User: How can a binder grip a surface where aromatic and aliphatic side chains lie among charges of both signs? That is the problem at this site on a J domain-containing protein from rosids.

The target, possibly one domain of the protein: MQGDEARLLLGFPPDSRPTPSQIKAAYRKKVWESHPDLFPVHQKPSAESKFKLIAEAYACLQSGNSPTFICF

The starting nanobody: QVQLVESGGGLVRPGGSLRLSCAASGSLSEDSYMGWYRQAPGKQRELVARILDDDLINYADSVKGRFTISRDNAKNAVYLQMNSLKPEDTAVYYCNAGELLDTSISYWGQGTQVTVSS

The two are predicted to dock like this:
Amino acid sequence: MQGDEARLLLGFPPDSRPTPSQIKAAYRKKVWESHPDLFPVHQKPSAESKFKLIAEAYACLQSGNSPTFICF
Amino acid sequence: QVQLVESGGGLVRPGGSLRLSCAASGSLSEDSYMGWYRQAPGKQRELVARILDDDLINYADSVKGRFTISRDNAKNAVYLQMNSLKPEDTAVYYCNAGELLDTSISYWGQGTQVTVSS
């Protein structure tokens, strides 16, 4: 995914330059909200997919902090 | 590994109060959460409350306004203040701890019985 997509998934504006601590705080909040244990059984697969997307976004922003940086 | 020990369960009349306590034997990370689940006979285990820190708390809708979760990181302990108890709150209450950033890590207590009955 691109760095702009990762920022949006973590709740940052496009073209923003959040600090590493701001990125971690947003990641912690997003993971807290999307944890599969919070959802009924029929919603757990969707919650797990969102949880994985948020984890990928966090890993992406740890790899680079450029809006055009492409994460694997 | 981390072991969790619950206490504070018991028998109480409707409208009464109980305070559950859970202590962890071992180190939990700064990204650890703690919480309470409950299971009534013949039902699935359900979330009651969980806490990461003072700003990140979840409650089940059925307990909002009646139950308060709190955490003491210095003691590695989590507490559940249960007020205005109803017969529907009757269950085994389990302490839970896990790592926010590693969903494969989860610890469970043995459970403490809470019975709300006339």

Expert: It has to cover the greasy groups while leaving the charges with water or a partner. Every structure and outcome here is computed, not measured. Numbering runs sequentially along each chain, without an antibody scheme. Each trial mutates the running best, initially the starting nanobody.

User: What comes of N to S at position 58 with T to F at position 103?

Expert: N58, in CDR2, hydrogen-bonds to target W32 and touches W32 and L38; T103, in CDR3, meets target F51. Predicted affinity is about unchanged, so neither mutation stays. S58 keeps only the hydrogen bond, while F103 shifts to target V31, H35 and P36. Gains and losses may cancel.

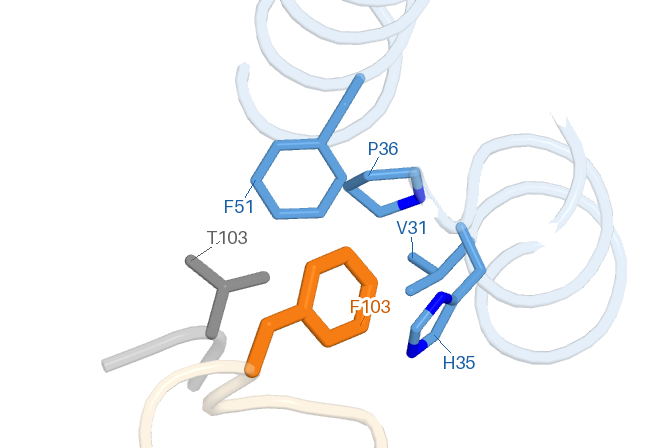
T to F at position 103, old side chain gray and new orange, with target V31, H35, P36 and F51 in blue. Throughout, dashed lines are the polar contacts of just the one model drawn; the text follows the consensus of the predictions, so the two can differ.

User: And R to K at position 50 with I to Q at position 51?

Expert: In CDR2, R50 hydrogen-bonds to the target's W32 backbone and touches W32, H35 and L38; I51 grazes W32. Computed binding holds roughly level, and the start remains the running best. K50 touches only W32, Q51 stays marginal, and binder N58 loses its W32 packing. The contacts don't explain why this costs so little.

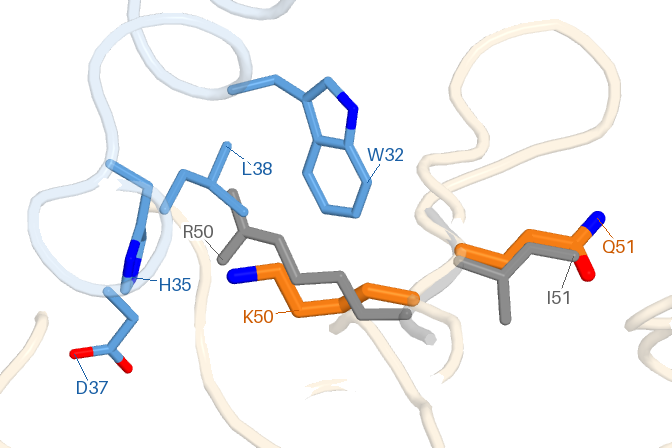
R to K at position 50 and I to Q at position 51, with target W32, H35 and L38.

User: What about D to I at position 53, L to T at position 56, L to I at position 100 and L to M at position 101?

Expert: D53 forms a salt bridge with target R28. L56 touches target W32, L100 target R28, V31 and W32, and L101 target Y27. Predicted affinity falls, and the set is dropped. No reliable pose emerges, though losing the charge pair could contribute.

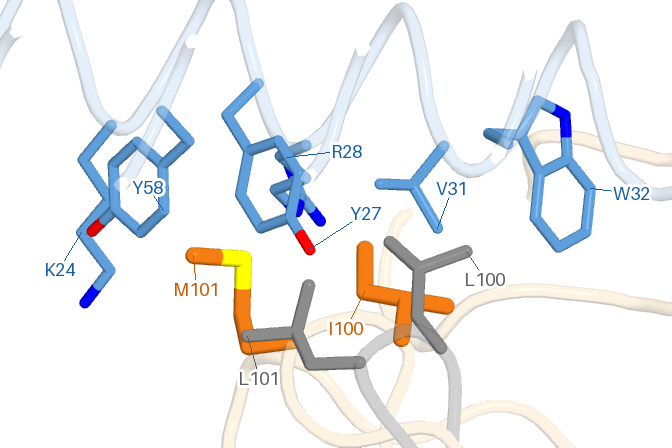
L to I at position 100 and L to M at position 101, with target Y27, R28, V31 and W32.

User: Y to F at position 33 and L to Y at position 101?

Expert: Y33, in CDR1, rests on target W32, and L101 on target Y27. The pair is predicted to strengthen binding and gives the new running best. F33 adds target H35, and Y101 adds target V31. Binder E99 gains a backbone hydrogen bond to H35 and T103 reaches target P36, while binder E30 loses its salt bridge to target K24. Broader coverage probably outweighs that loss.

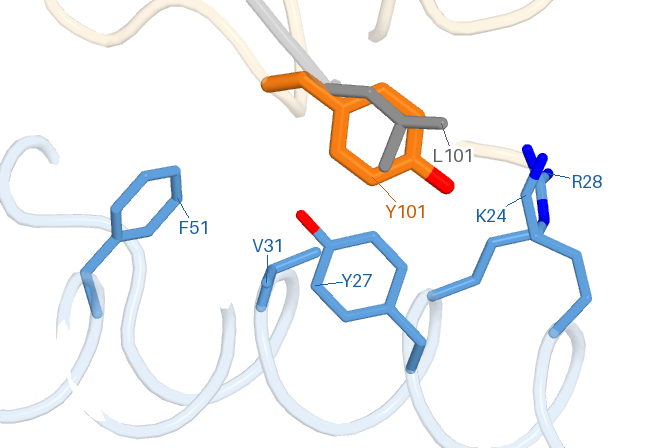
L to Y at position 101, with target Y27 and V31.

User: F to Y at position 33, L to F at position 52, L to M at position 56 and Y to F at position 101?

Expert: On the target, F33 touches W32 and H35; L52, R28 and W32; L56, K29 and W32; and Y101, Y27 and V31. Predicted affinity hardly moves, so none is kept. Y33 hydrogen-bonds to H35, and M56 and F101 reach further, but binder D53 loses its salt bridge and E99 its backbone bond, apparently an even trade.

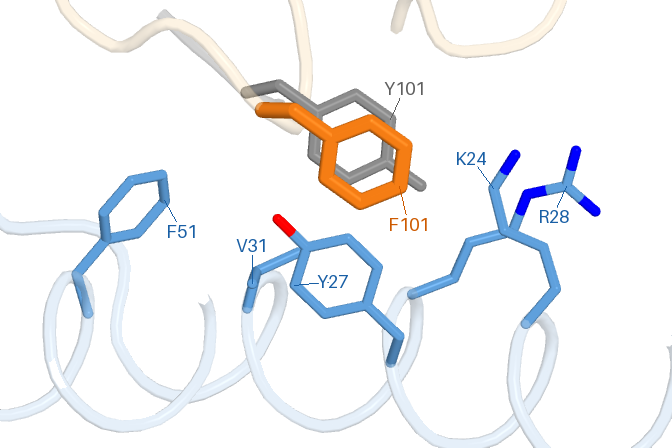
Y to F at position 101, with target K24, Y27, R28 and V31.

User: How about L to D at position 52 with T to P at position 103?

Expert: L52 lies against target R28 and W32, and T103 against target H35, P36 and F51. Computed binding goes up, and both mutations carry forward. D52 pairs with R28 while still touching W32; P103 covers P36 and F51. Binder Y101 reaches R28 and N96 hydrogen-bonds to target D37, though binder R45 nears the like-charged target K44. The new salt bridge or a stiffer loop may be responsible.

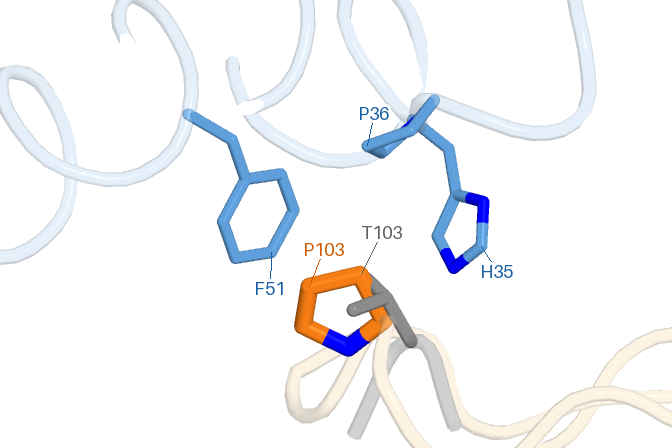
T to P at position 103, with target H35, P36 and F51.

User: F to L at position 33, R to M at position 50, L to E at position 100 and P to M at position 103?

Expert: F33, R50 and L100 surround target W32, while P103 meets target P36 and F51. Predicted affinity decreases sharply, so the running best stands. There is no dependable pose; putting a carboxylate against nonpolar V31 and W32 is one plausible cost.

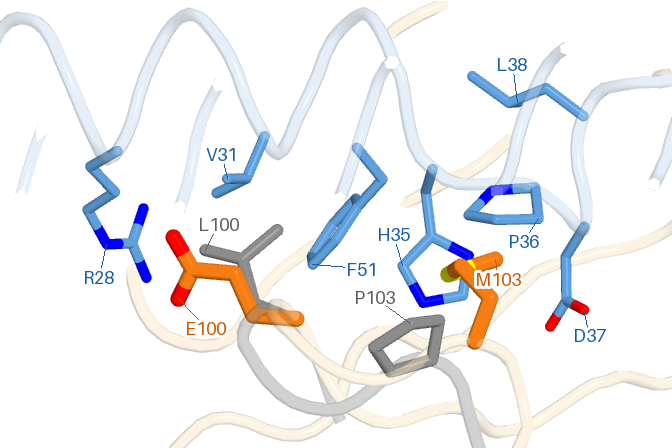
L to E at position 100 and P to M at position 103, overlaid on the earlier pose, with target V31, P36 and F51.

User: E to S at position 30 and N to D at position 58?

Expert: E30 now has no stable contact, and N58 touches and hydrogen-bonds to target W32. The pair is expected to hurt and is discarded. S30 is equally detached and D58 keeps both interactions, leaving the result unexplained.

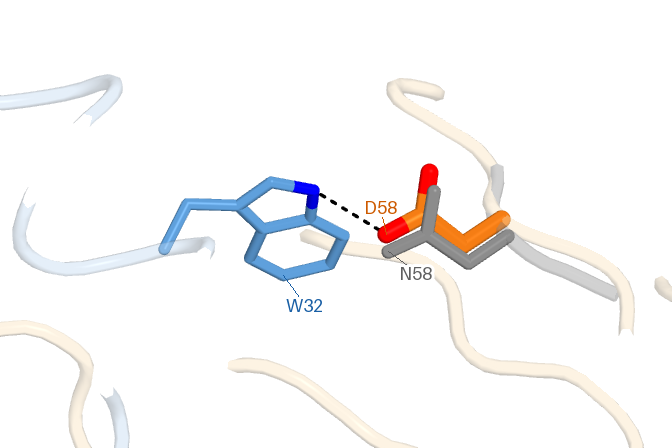
N to D at position 58, with target W32.

User: What follows from F to Y at position 33, D to N at position 53, L to Q at position 100 and S to T at position 106?

Expert: F33 touches target W32 and H35, D53 pairs with target R28, L100 spans target R28, V31 and W32, and S106 hydrogen-bonds to target D37. Computed binding goes down steeply; nothing is kept. Y33 trades W32 for a bond to D37, N53 disengages, Q100 retains only W32, and T106 keeps its bond. Binder D31, N96 and E99 also lose polar contacts. Loosening around R28 and W32 is a likely cause.

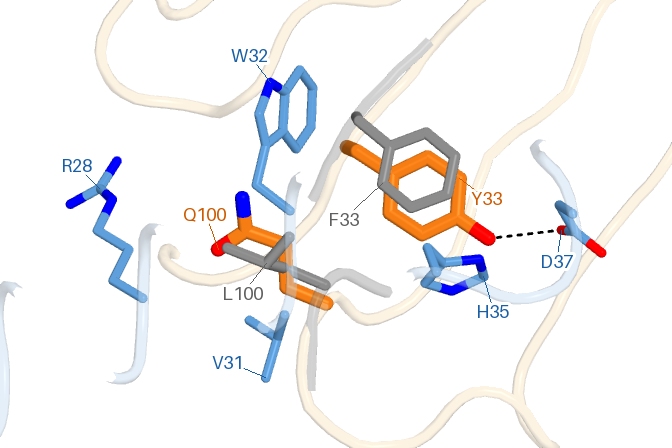
L to Q at position 100 and F to Y at position 33, with target R28, V31, W32 and D37.

User: I to L at position 57 and Y to R at position 101?

Expert: I57 only brushes target W32, whereas Y101 lies across target Y27, R28 and V31. Predicted affinity falls a long way, and both are rejected. The pose is uncertain, but arginine beside R28 could be repelled.

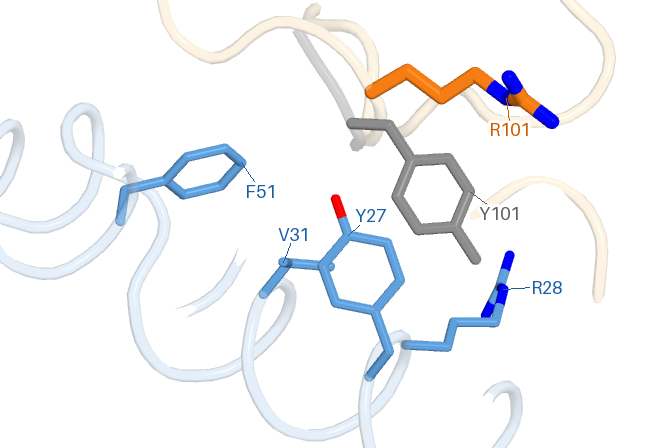
Y to R at position 101, overlaid on the earlier pose, with target Y27, R28 and V31.

User: F to N at position 33, D to W at position 52, N to L at position 58 and S to Y at position 106?

Expert: The first three touch target W32, D52 also pairs with target R28, and S106 bonds to target D37. These are predicted to weaken binding greatly and are set aside. Without a trustworthy pose, crowding and lost polar bonds are only guesses.

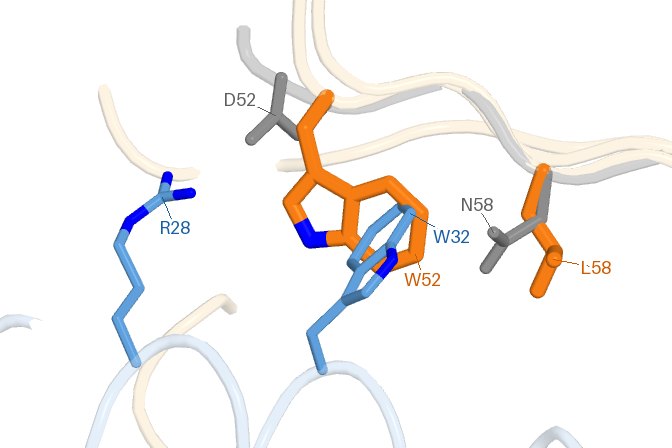
D to W at position 52 and N to L at position 58, overlaid on the earlier pose, with target R28 and W32.

User: F to L at position 33 with Y to F at position 101?

Expert: F33 covers target W32 and H35, and Y101 target Y27, R28 and V31. Predicted affinity decreases greatly, leaving the running best in place. No clear pose results. F101 appears in an earlier neutral trial, so suspicion leans toward losing the ring at 33, although the backgrounds differ.

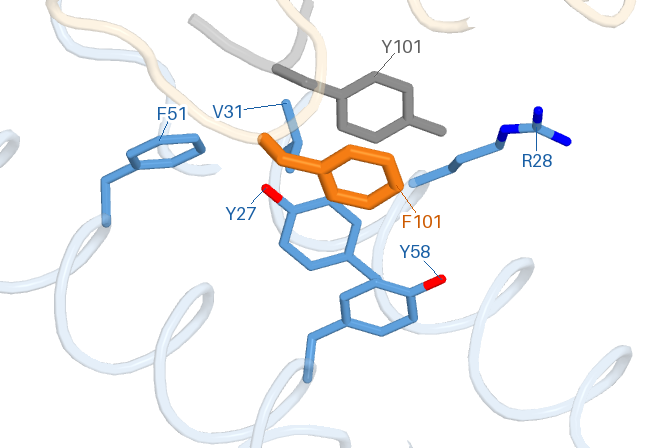
Y to F at position 101, with target Y27, R28 and V31.

User: N to L at position 58 and L to W at position 100?

Expert: N58 bonds to target W32, and L100 fits against target R28, V31 and W32. The pair is expected to hurt badly and is dropped. The pose is unresolved; tryptophan may be too bulky, and leucine's side chain cannot hydrogen-bond.

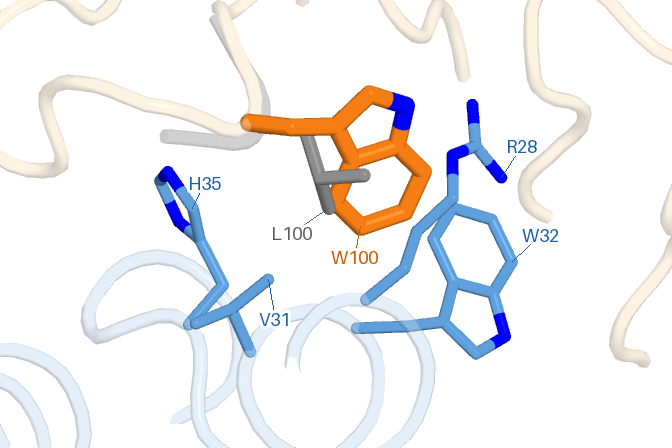
L to W at position 100, overlaid on the earlier pose, with target R28, V31 and W32.

User: D to L at position 52, L to I at position 56, N to D at position 58 and E to H at position 99?

Expert: The first three touch target W32, D52 also pairs with target R28, and E99's backbone bonds to target H35. Predicted affinity rises, making this the running best. The W32 and H35 contacts persist. Binder positions 52 and 53 lose their salt bridges to R28, but Y101 now hydrogen-bonds to it, and F33 reaches target D37. These gains may compensate, though no single mutation can be credited.

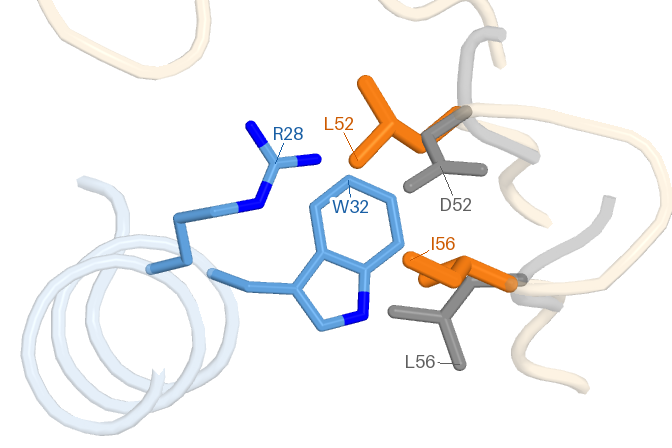
D to L at position 52 and L to I at position 56, with target R28 and W32.

User: R to Y at position 50 and Y to W at position 101?

Expert: R50 bonds to the target's W32 backbone and touches W32 and L38; Y101 covers target Y27, R28 and V31. Computed binding goes far down, so neither stays. No pose is convincing, and the new rings may simply not fit.

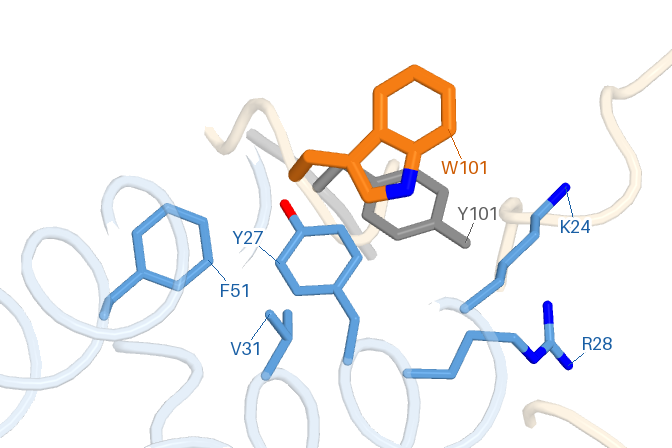
Y to W at position 101, with target Y27, R28 and V31.

User: A to D at position 97, G to P at position 98, Y to F at position 101 and S to N at position 106?

Expert: A97 and G98 skim target D37, S106 bonds to it, and Y101 bonds to target R28. Predicted affinity falls heavily, and the set is discarded. With the pose undetermined, candidate causes include an acid near D37, a distorted loop and the missing tyrosine hydroxyl.

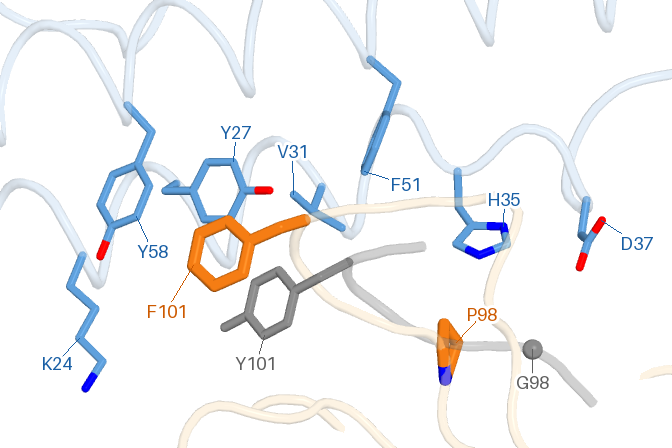
Y to F at position 101 and G to P at position 98, with target Y27, V31 and D37.

User: R to Q at position 50 and Y to K at position 101?

Expert: R50 holds target W32 and L38, and Y101 target Y27, R28 and V31. This is predicted to weaken binding severely and is not kept. No settled pose appears; replacing a ring with a positive charge near R28 plausibly contributes.

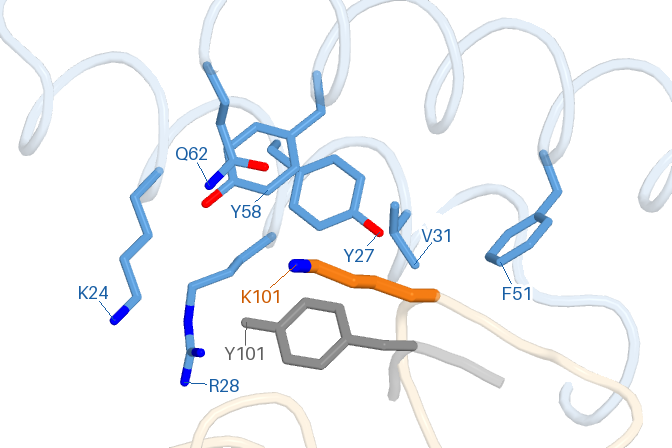
Y to K at position 101, with target K24, Y27, R28 and V31.

User: F to A at position 33, R to K at position 50, H to S at position 99 and D to S at position 102?

Expert: F33 touches target W32, H35 and D37, R50 bonds to target W32, H99 to target H35, and D102 grazes target F51. Predicted affinity decreases steeply; the running best is unchanged. The pose is unreliable, but K50 is tolerated earlier, so the lost ring at 33 is again suspect.

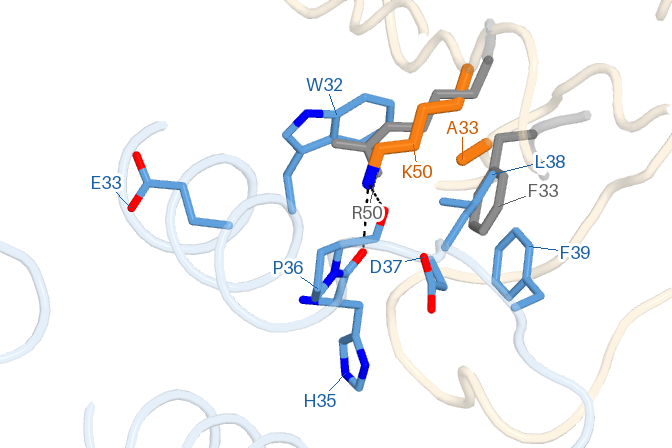
R to K at position 50 and F to A at position 33, with target W32, H35, D37 and L38.

User: N to K at position 96 and A to H at position 97?

Expert: N96 hydrogen-bonds to target D37, which A97 scarcely reaches. Computed binding goes down, and neither is kept. K96 forms a salt bridge with D37, H97 makes no lasting contact, and binder S106 loses its D37 bond. Binder D53 regains target R28, and P103 touches target H35. The added contacts perhaps fail to repay the lost bond and the cost of stripping water from lysine.

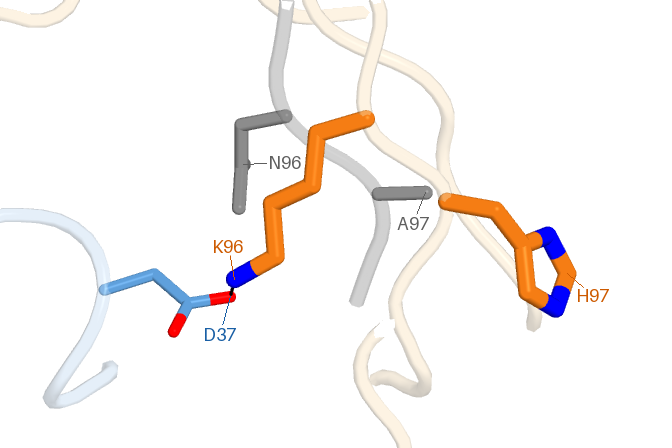
N to K at position 96 and A to H at position 97, with target D37.

User: Which design is best overall, and what does this target want?

Expert: The best comes from trial 14: QVQLVESGGGLVRPGGSLRLSCAASGSLSEDSFMGWYRQAPGKQRELVARILDDDIIDYADSVKGRFTISRDNAKNAVYLQMNSLKPEDTAVYYCNAGHLYDPSISYWGQGTQVTVSS

It differs from the start by F33, I56, D58, H99, Y101 and P103. Its predicted affinity is far higher, with moderate confidence in the modelled interface.

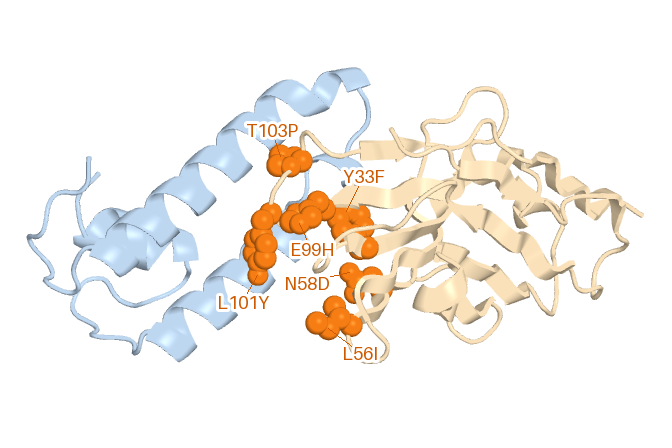
The final complex, target pale blue and binder pale orange, with side chains that differ from the start as orange spheres.

The predictions favor enclosing target W32 with an aromatic ring at binder position 33, leucine at 100, nonpolar side chains at 52 and 56, and hydrogen bonds from 50 and 58, though aspartate also serves at 52. They favor tyrosine at 101 across target Y27, R28 and V31, and proline at 103 against target P36 and F51. Around this core, binder D31 pairs with target R28, and neutral N96 and S106 bond to target D37. The binder's framework Y37, R45 and W108 meet target D37 to F39.

They disfavor designs that lose the ring at 33, replace leucine at 100, put a positive charge or tryptophan at 101, or add charge beside target D37, although each lesson comes from combined mutations. Extra salt bridges do not reliably raise predicted affinity here.